Interviewer: The target is UPF0235 protein E6J17_04835, from the Terrabacteria group, and the binder is a nanobody.

Target sequence: MTENEVRFAVRLTPRGGSDAVEGVVDGVLRARVAAPPVEGAANQALLRLLADELGVARRAVRLVAGAAGRQKLVVVEGMTPGEVLARWPGLRV

Starting design: QVQLQESGGGLVQAGGSLRLSCAASGNISSTYNMGWYRQAPGKEREFVAAIMVTGLTFYADSVKGRFTISRDNAKNTVYLQMNSLKPEDTAVYYCASLSGEYWGQGTQVTVSS

Co-folded model of the target and the binder:
Amino acid sequence: MTENEVRFAVRLTPRGGSDAVEGVVDGVLRARVAAPPVEGAANQALLRLLADELGVARRAVRLVAGAAGRQKLVVVEGMTPGEVLARWPGLRV
Amino acid sequence: QVQLQESGGGLVQAGGSLRLSCAASGNISSTYNMGWYRQAPGKEREFVAAIMVTGLTFYADSVKGRFTISRDNAKNTVYLQMNSLKPEDTAVYYCASLSGEYWGQGTQVTVSS
């Protein structure tokens, strides 16, 4: 069960007007959220965005590192690397 | 058989330093995002540090500023430099690919007060 975890890097832009995945650059997912970078609001918006994009439960997407700063290490449970790569080609997992 | 092998653990006094090495078979360390995890007695295994294929690094808050992860692709080896060690850092340290596909057997680090 824990073997179905995928970890990848995200560069997050807060205060970006809307919540959207912008694509993959150099193996890193680029995302923006409308939420400001205060008290974890941007991080929570990011995790929700990713869960919605991947079609998984919100609790299946967690922040492993990078709570402060724009570079985040995210883990997704219940998906294989191939399933994540099908959604975001070029991502390094 | 063994695809990741940790070394460099041992007994050290608080405030000391250790450097862990993770020797990888083939090109594992250059092909995969790599990380270090640790597990203390009675606790869950926890993330310590990661280094992405791109060179980006991440650290758990508890070790940031004290530990440094690095990689030497020519040697197919990942390192964890641990400075300013605390008794709370006592654990078995595991090298792993972030995919979860490859795990080492672990090396014991014991920090005495």

How does this design sit?

Designer: All the structures here, and every verdict on binding, come from computation rather than measurement. Numbering is sequential along each chain, with no antibody scheme. The binder's Phe58, in CDR2, lies against target Ala9, Ala65, Gln71, Lys72 and Leu73. Binder Phe47, Met52 and Leu98 also gather around that leucine. The target's Arg7 meets Leu98 and hydrogen-bonds to the binder's Tyr37, while Thr31 and Asn33 in CDR1 hydrogen-bond to Arg92, near the target's C-terminus.

Interviewer: Take Phe58Ile, which replaces the ring lying on that patch around target Leu73. True or false: it would favor binding.

Designer: False; it is predicted to disfavor binding heavily. The mutant has no reliable pose, so I can only infer that a smaller, branched side chain cannot cover what the flat ring does.

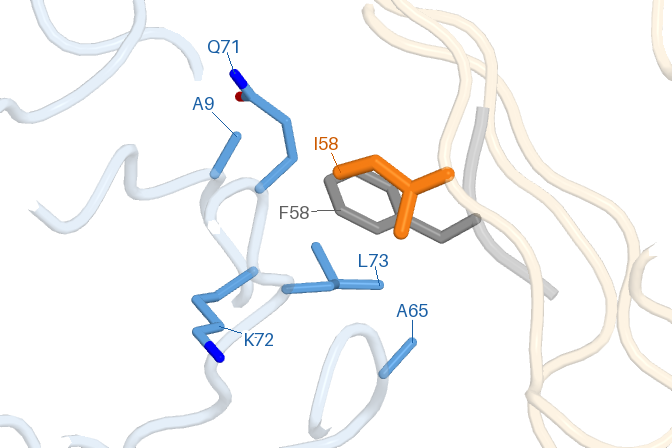
Binder change Phe58Ile, with the old side chain in gray, the new one in orange, and target Ala9, Ala65, Gln71, Lys72 and Leu73 in blue. Dashes in these pictures mark polar contacts in a single prediction; only those that persist from model to model count as bonds in the text.

Interviewer: Thr54 in CDR2 just grazes target Asp26. What's the binding verdict on Thr54Asn?

Designer: Favorable: much stronger predicted binding, and this mutant becomes the parent, the design that further changes build on. Asn54 brushes target Asp26 and Val28, while binder Asn33 now rests against target Arg92 and Val93. A small amide may suit this acidic edge, though such light contacts hardly explain so large a gain.

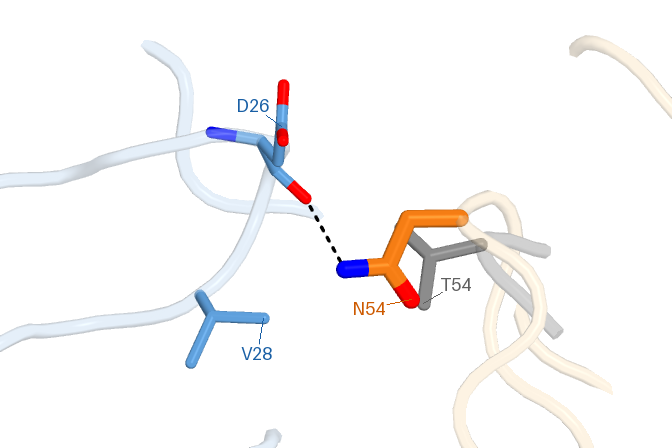
Binder change Thr54Asn with target Asp26 and Val28.

Interviewer: Tyr32 in CDR1 lightly touches target Val93. Say what Tyr32Pro does to the interaction.

Designer: It loosens the modelled interaction. Pro32 makes no lasting contact, and neighboring Asn33 loses its packing against target Arg92 and Val93, although binder Met52 gains contact with target Leu73. Proline's constrained backbone may suit this point in the loop poorly.

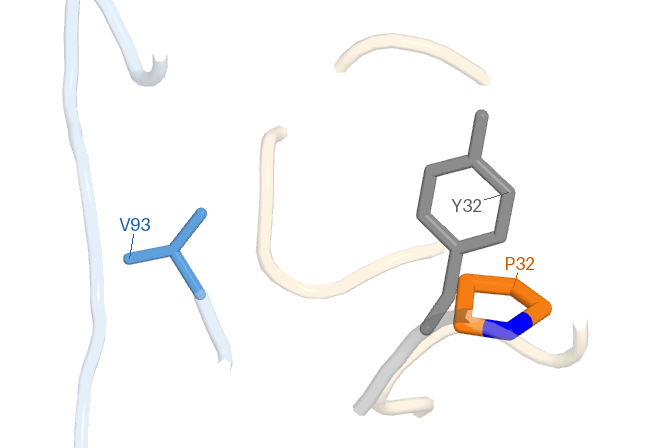
Binder change Tyr32Pro with target Val93.

Interviewer: Binder Asn33 hydrogen-bonds to the backbone of target Arg92 and sits against both Arg92 and Val93. Does Asn33Leu strengthen the hold?

Designer: No, predicted binding gets weaker. The pose shifts, leaving Leu33 only skimming target Arg7 and Leu73. Binder Tyr32 and Met52 pick up target Arg92 and Val28 respectively, but that apparently does not repay the loss of position 33's grip on the target's tail.

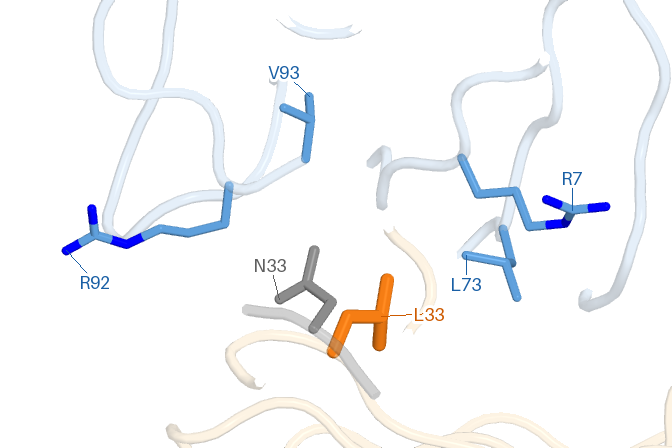
Binder change Asn33Leu with target Arg7, Leu73, Arg92 and Val93.

Interviewer: Back at binder Tyr32, with its faint contact to target Val93, in which direction does Tyr32Asn push binding?

Designer: Nowhere; computed binding stays about level, and the parent is kept. Asn32 has no persistent contact. The packing changes seen with proline recur, and binder Leu98 also loses packing against target Arg7. This suggests that the ring is dispensable, and that proline's penalty comes from something besides those shared losses.

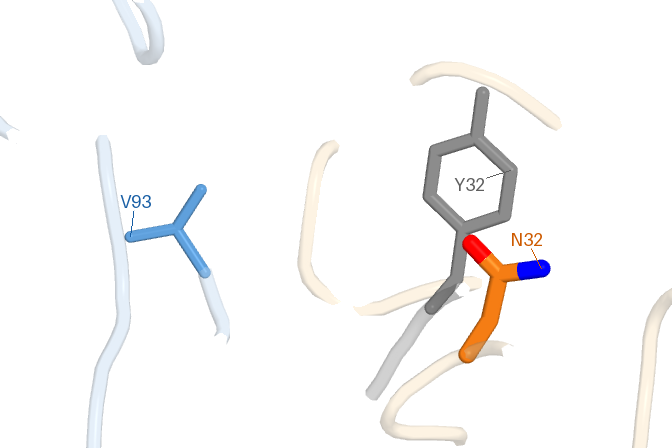
Binder change Tyr32Asn with target Val93.

Interviewer: Leu98 in CDR3 lies against target Arg7, and their backbones share a hydrogen bond. True or false: Leu98Tyr would favor binding relative to the parent.

Designer: False; binding is expected to suffer greatly. No dependable pose emerges. Perhaps the longer, rigid tyrosine cannot fit where the two backbones come so close.

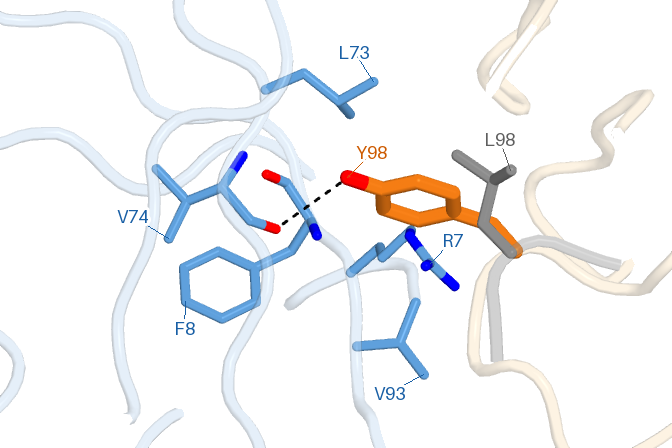
Binder change Leu98Tyr with target Arg7, Phe8, Leu73, Val74 and Val93.

Interviewer: The parent's Asn54 brushes target Asp26 and Val28. What's the verdict on Asn54Phe?

Designer: Unfavorable: much weaker predicted binding. Phe54 presses against target Asp26, and binder Asn33 loses its packing with target Val93. A hydrophobic ring probably makes a poor neighbor for a carboxylate, screening it from water while offering no good hydrogen bond.

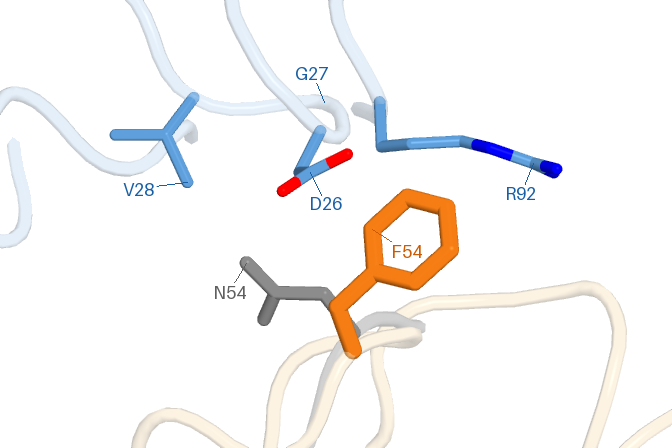
Binder change Asn54Phe with target Asp26, Gly27, Val28 and Arg92.

Interviewer: Gly100 in CDR3 has no regular contact with the target. What does Gly100Asn do to the interaction?

Designer: It tightens the predicted interaction, so the parent now carries Thr54Asn + Gly100Asn. Asn100 makes glancing contacts along the target's N-terminus, from Met1 to Glu5. Having a side chain here may help by bringing more of the target within reach, or by making the loop less floppy.

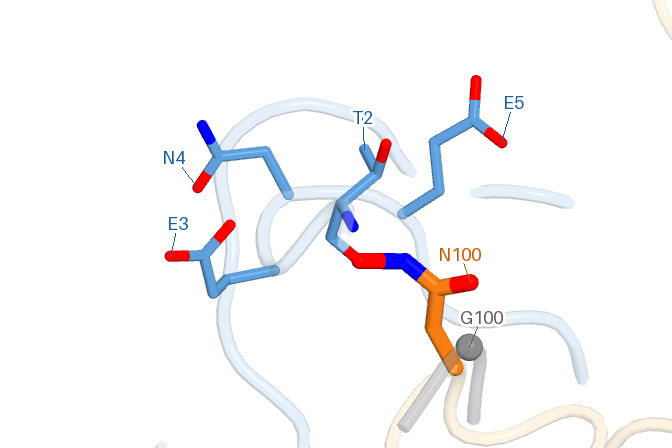
Binder change Gly100Asn with target Thr2, Glu3, Asn4 and Glu5.

Interviewer: Binder Phe58 still covers target Ala9, Ala65 and Gln71 through Leu73. Does Phe58Trp strengthen the hold?

Designer: No, modelled binding gets far weaker. Yet Trp58 keeps all those neighbors and adds a hydrogen bond to the backbone of target Gln71, while binder Asn100 settles against target Glu5. The contacts do not explain the loss; the larger ring may simply fit with more strain.

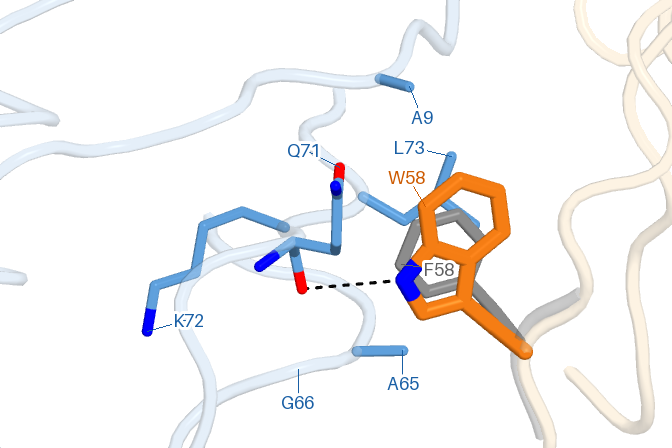
Binder change Phe58Trp with target Ala9, Ala65, Gly66, Gln71, Lys72 and Leu73.

Interviewer: Phe58Leu puts an aliphatic side chain on the same patch. Which way does it push binding?

Designer: Steeply downward, in the prediction. Leu58 retains target Gln71 and Leu73 but gives up Ala9, Ala65 and Lys72. Binder Phe47 picks up target Ala65, seemingly without compensating. Hydrophobicity alone appears insufficient at position 58.

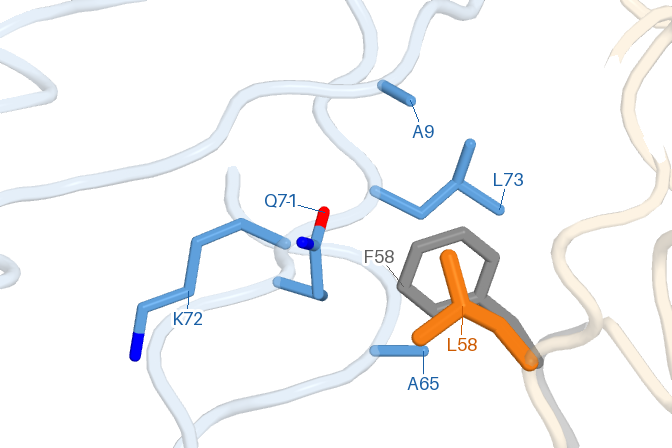
Binder change Phe58Leu with target Ala9, Ala65, Gln71, Lys72 and Leu73.

Interviewer: True or false: Phe58Val, again replacing the ring that spans that patch, would favor binding.

Designer: False; it is predicted to disfavor binding strongly. As with isoleucine, the binder cannot be placed with any certainty. Valine is short and branches next to the backbone, so it probably cannot reach across the surface.

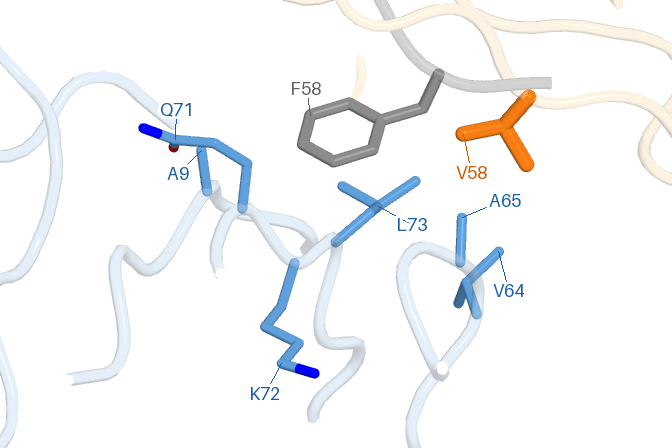
Binder change Phe58Val with target Ala9, Val64, Ala65, Gln71, Lys72 and Leu73.

Interviewer: Ser99 in CDR3 nestles against target Pro81 and Val93. What's the verdict on Ser99Asn?

Designer: Unfavorable: weaker computed binding. Asn99 keeps both partners. Binder Met52 gains packing with target Leu73, but binder Asn33 loses it with target Val93. The bulkier amide may crowd the target's tail, though the contacts leave the cause uncertain.

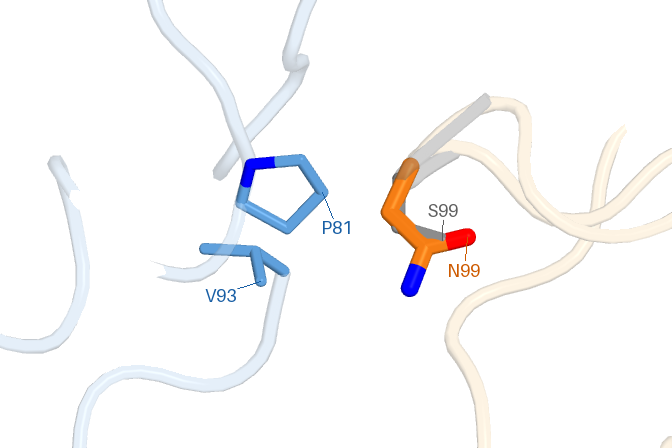
Binder change Ser99Asn with target Pro81 and Val93.

Interviewer: The parent's Asn100 skims the target's N-terminal stretch. Say what Asn100Tyr does to the interaction.

Designer: It tightens the modelled interaction, making Thr54Asn + Gly100Tyr the parent. Tyr100 lies against target Pro81 and Val93 instead. Binder Met52 gains target Leu73, and binder Ser99 gains target Val6. The backbone of binder Leu98 still hydrogen-bonds to target Arg7, though no longer to its backbone, while binder Asn33 and Tyr37 lose packing against target Arg92 and Arg7 respectively. The likely benefit is trading loose polar contacts for a ring resting on nonpolar side chains.

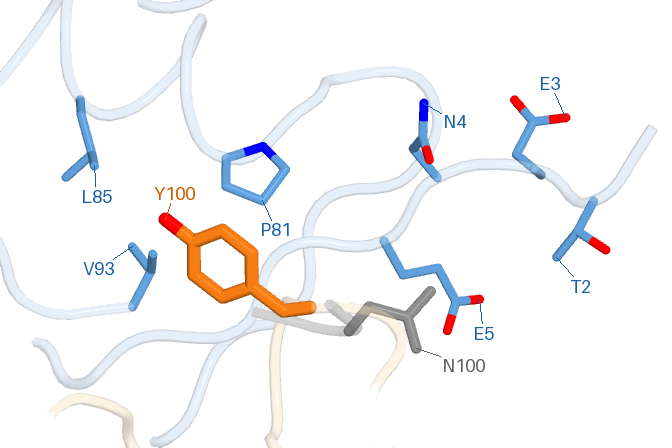
Binder change Asn100Tyr with target Thr2 through Glu5, Pro81, Leu85 and Val93.

Interviewer: Binder Asn33 now hydrogen-bonds to the backbones of target Arg92 and Val93, and leans on Val93. Does Asn33Pro strengthen the hold?

Designer: No, predicted binding stays roughly where it is, and so does the parent. Pro33 lacks those hydrogen bonds but fits against both residues. Binder Met52 trades target Leu73 for Phe8, and binder Tyr37 loses its hydrogen bond to target Arg7. Compact packing against the tail can apparently stand in for the polar bonds.

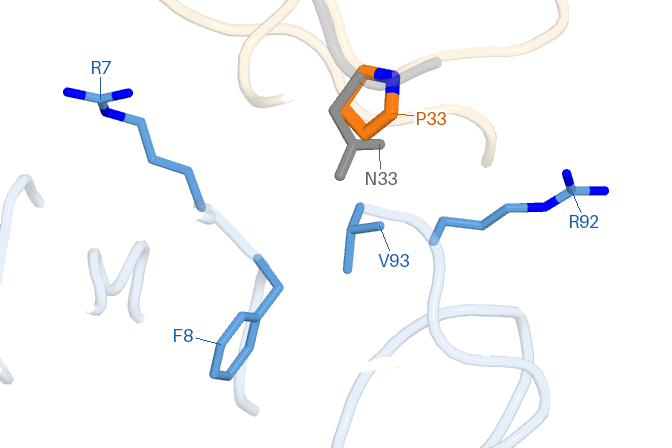
Binder change Asn33Pro with target Arg7, Phe8, Arg92 and Val93.

Interviewer: Ala50 in CDR2 only just reaches target Leu73. In which direction does Ala50Met push binding?

Designer: Sharply downward, as computed. Met50 contacts target Arg7 and Leu73, but binder Met52 loses that leucine, binder Val53 loses target Arg92, and the backbone hydrogen bond between binder Asn33 and target Val93 disappears. The added bulk seems to act as a wedge, disrupting other contacts as it makes its own.

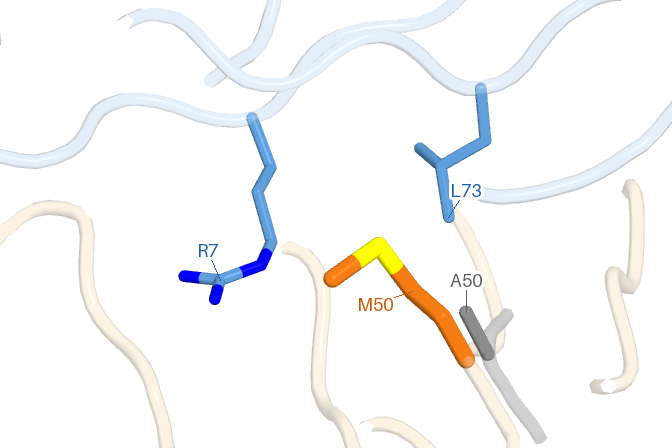
Binder change Ala50Met with target Arg7 and Leu73.

Interviewer: True or false: Ala50Arg, at that same light contact with target Leu73, would favor binding.

Designer: False; expected binding is far weaker, and there is no trustworthy pose to read. Arginine plausibly brings the same crowding as methionine, plus a positive charge near the target's Arg7.

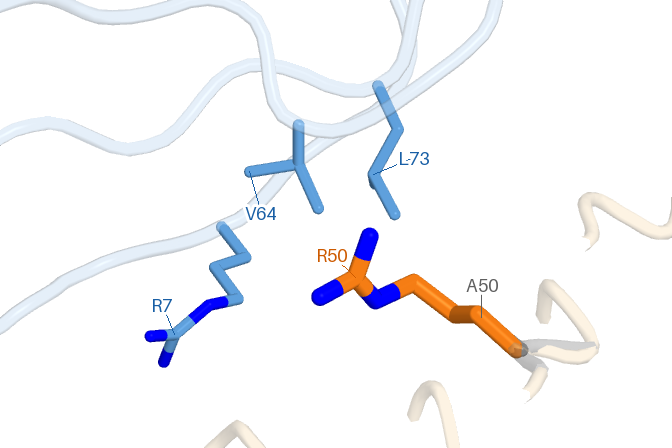
Binder change Ala50Arg, laid onto the parent's pose, with target Arg7, Val64 and Leu73.

Interviewer: Return to binder Asn33 and its bonds to target Arg92 and Val93. What's the verdict on Asn33Met?

Designer: Unfavorable: much weaker predicted binding. Met33 meets target Leu73 in place of the tail. Binder Met52 moves from that leucine to target Val28, binder Val53 loses target Arg92, and binder Leu98 loses its hydrogen bond to target Arg7. Binder Tyr32 does reach Arg92, and binder Asn54 bonds to target Asp26. As with leucine, a longer hydrophobic side chain seems to seek another partner and unsettle the interface.

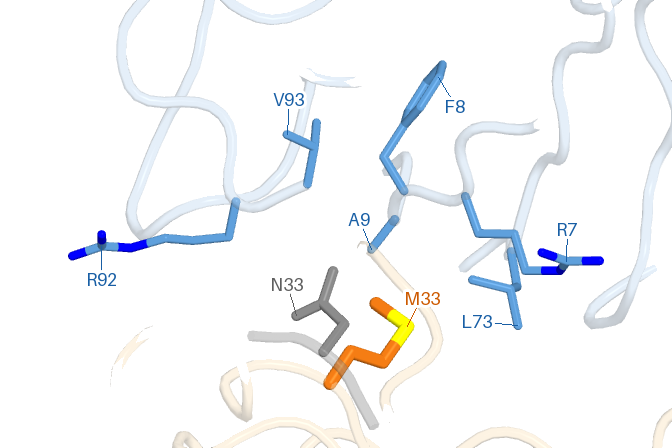
Binder change Asn33Met with target Arg7, Phe8, Ala9, Leu73, Arg92 and Val93.

Interviewer: Phe58Tyr adds a hydroxyl to the binder's ring over target Ala9, Ala65 and Gln71 through Leu73. What does that do to the interaction?

Designer: It greatly loosens the modelled interaction. Tyr58 loses target Ala9 but keeps the rest, and binder Trp103 gains contact with target Met1. The hydroxyl may be costly to bury, or may nudge the ring out of a close fit.

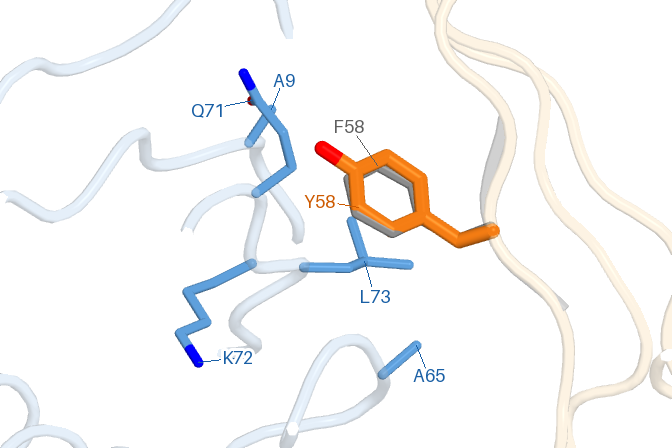
Binder change Phe58Tyr with target Ala9, Ala65, Gln71, Lys72 and Leu73.

Interviewer: Which design comes out best overall?

Designer: Thr54Asn + Gly100Tyr, with the tyrosine reached by way of asparagine. It is predicted to bind far better than the start, and its interface is modelled with confidence.

Final design: QVQLQESGGGLVQAGGSLRLSCAASGNISSTYNMGWYRQAPGKEREFVAAIMVNGLTFYADSVKGRFTISRDNAKNTVYLQMNSLKPEDTAVYYCASLSYEYWGQGTQVTVSS

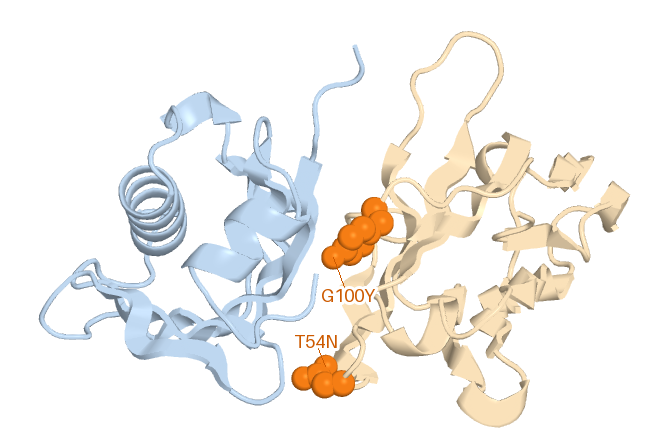
The whole final complex, with the target in pale blue, the binder in pale orange, and the binder's changed side chains, Asn54 and Tyr100, as orange spheres.

Interviewer: So what does this target want from a binder?

Designer: The predictions favor phenylalanine at binder position 58, covering the target's strands around Ala9 and Leu73; smaller aliphatic residues and larger aromatics all fare far worse. Binder Phe47, Met52 and Leu98 share that target leucine, while Tyr37 and Leu98 engage target Arg7, although positions 37, 47 and 52 go untested.

Around that core, they favor asparagine at binder position 54, which in the final model hydrogen-bonds to the backbone of target Asp26. In CDR3 they favor a small serine at 99 beside a tyrosine at 100 that covers target Pro81 and Val93. Binder position 33 does best with a compact residue, asparagine or proline, that stays against the target's tail.

On the binder, they argue against long side chains at 50, leucine or methionine at 33, proline at 32, phenylalanine at 54, tyrosine at 98 and asparagine at 99. Extra bulk is favored at 100, where there seems to be open surface to cover, and disfavored within the core, even when it adds contacts.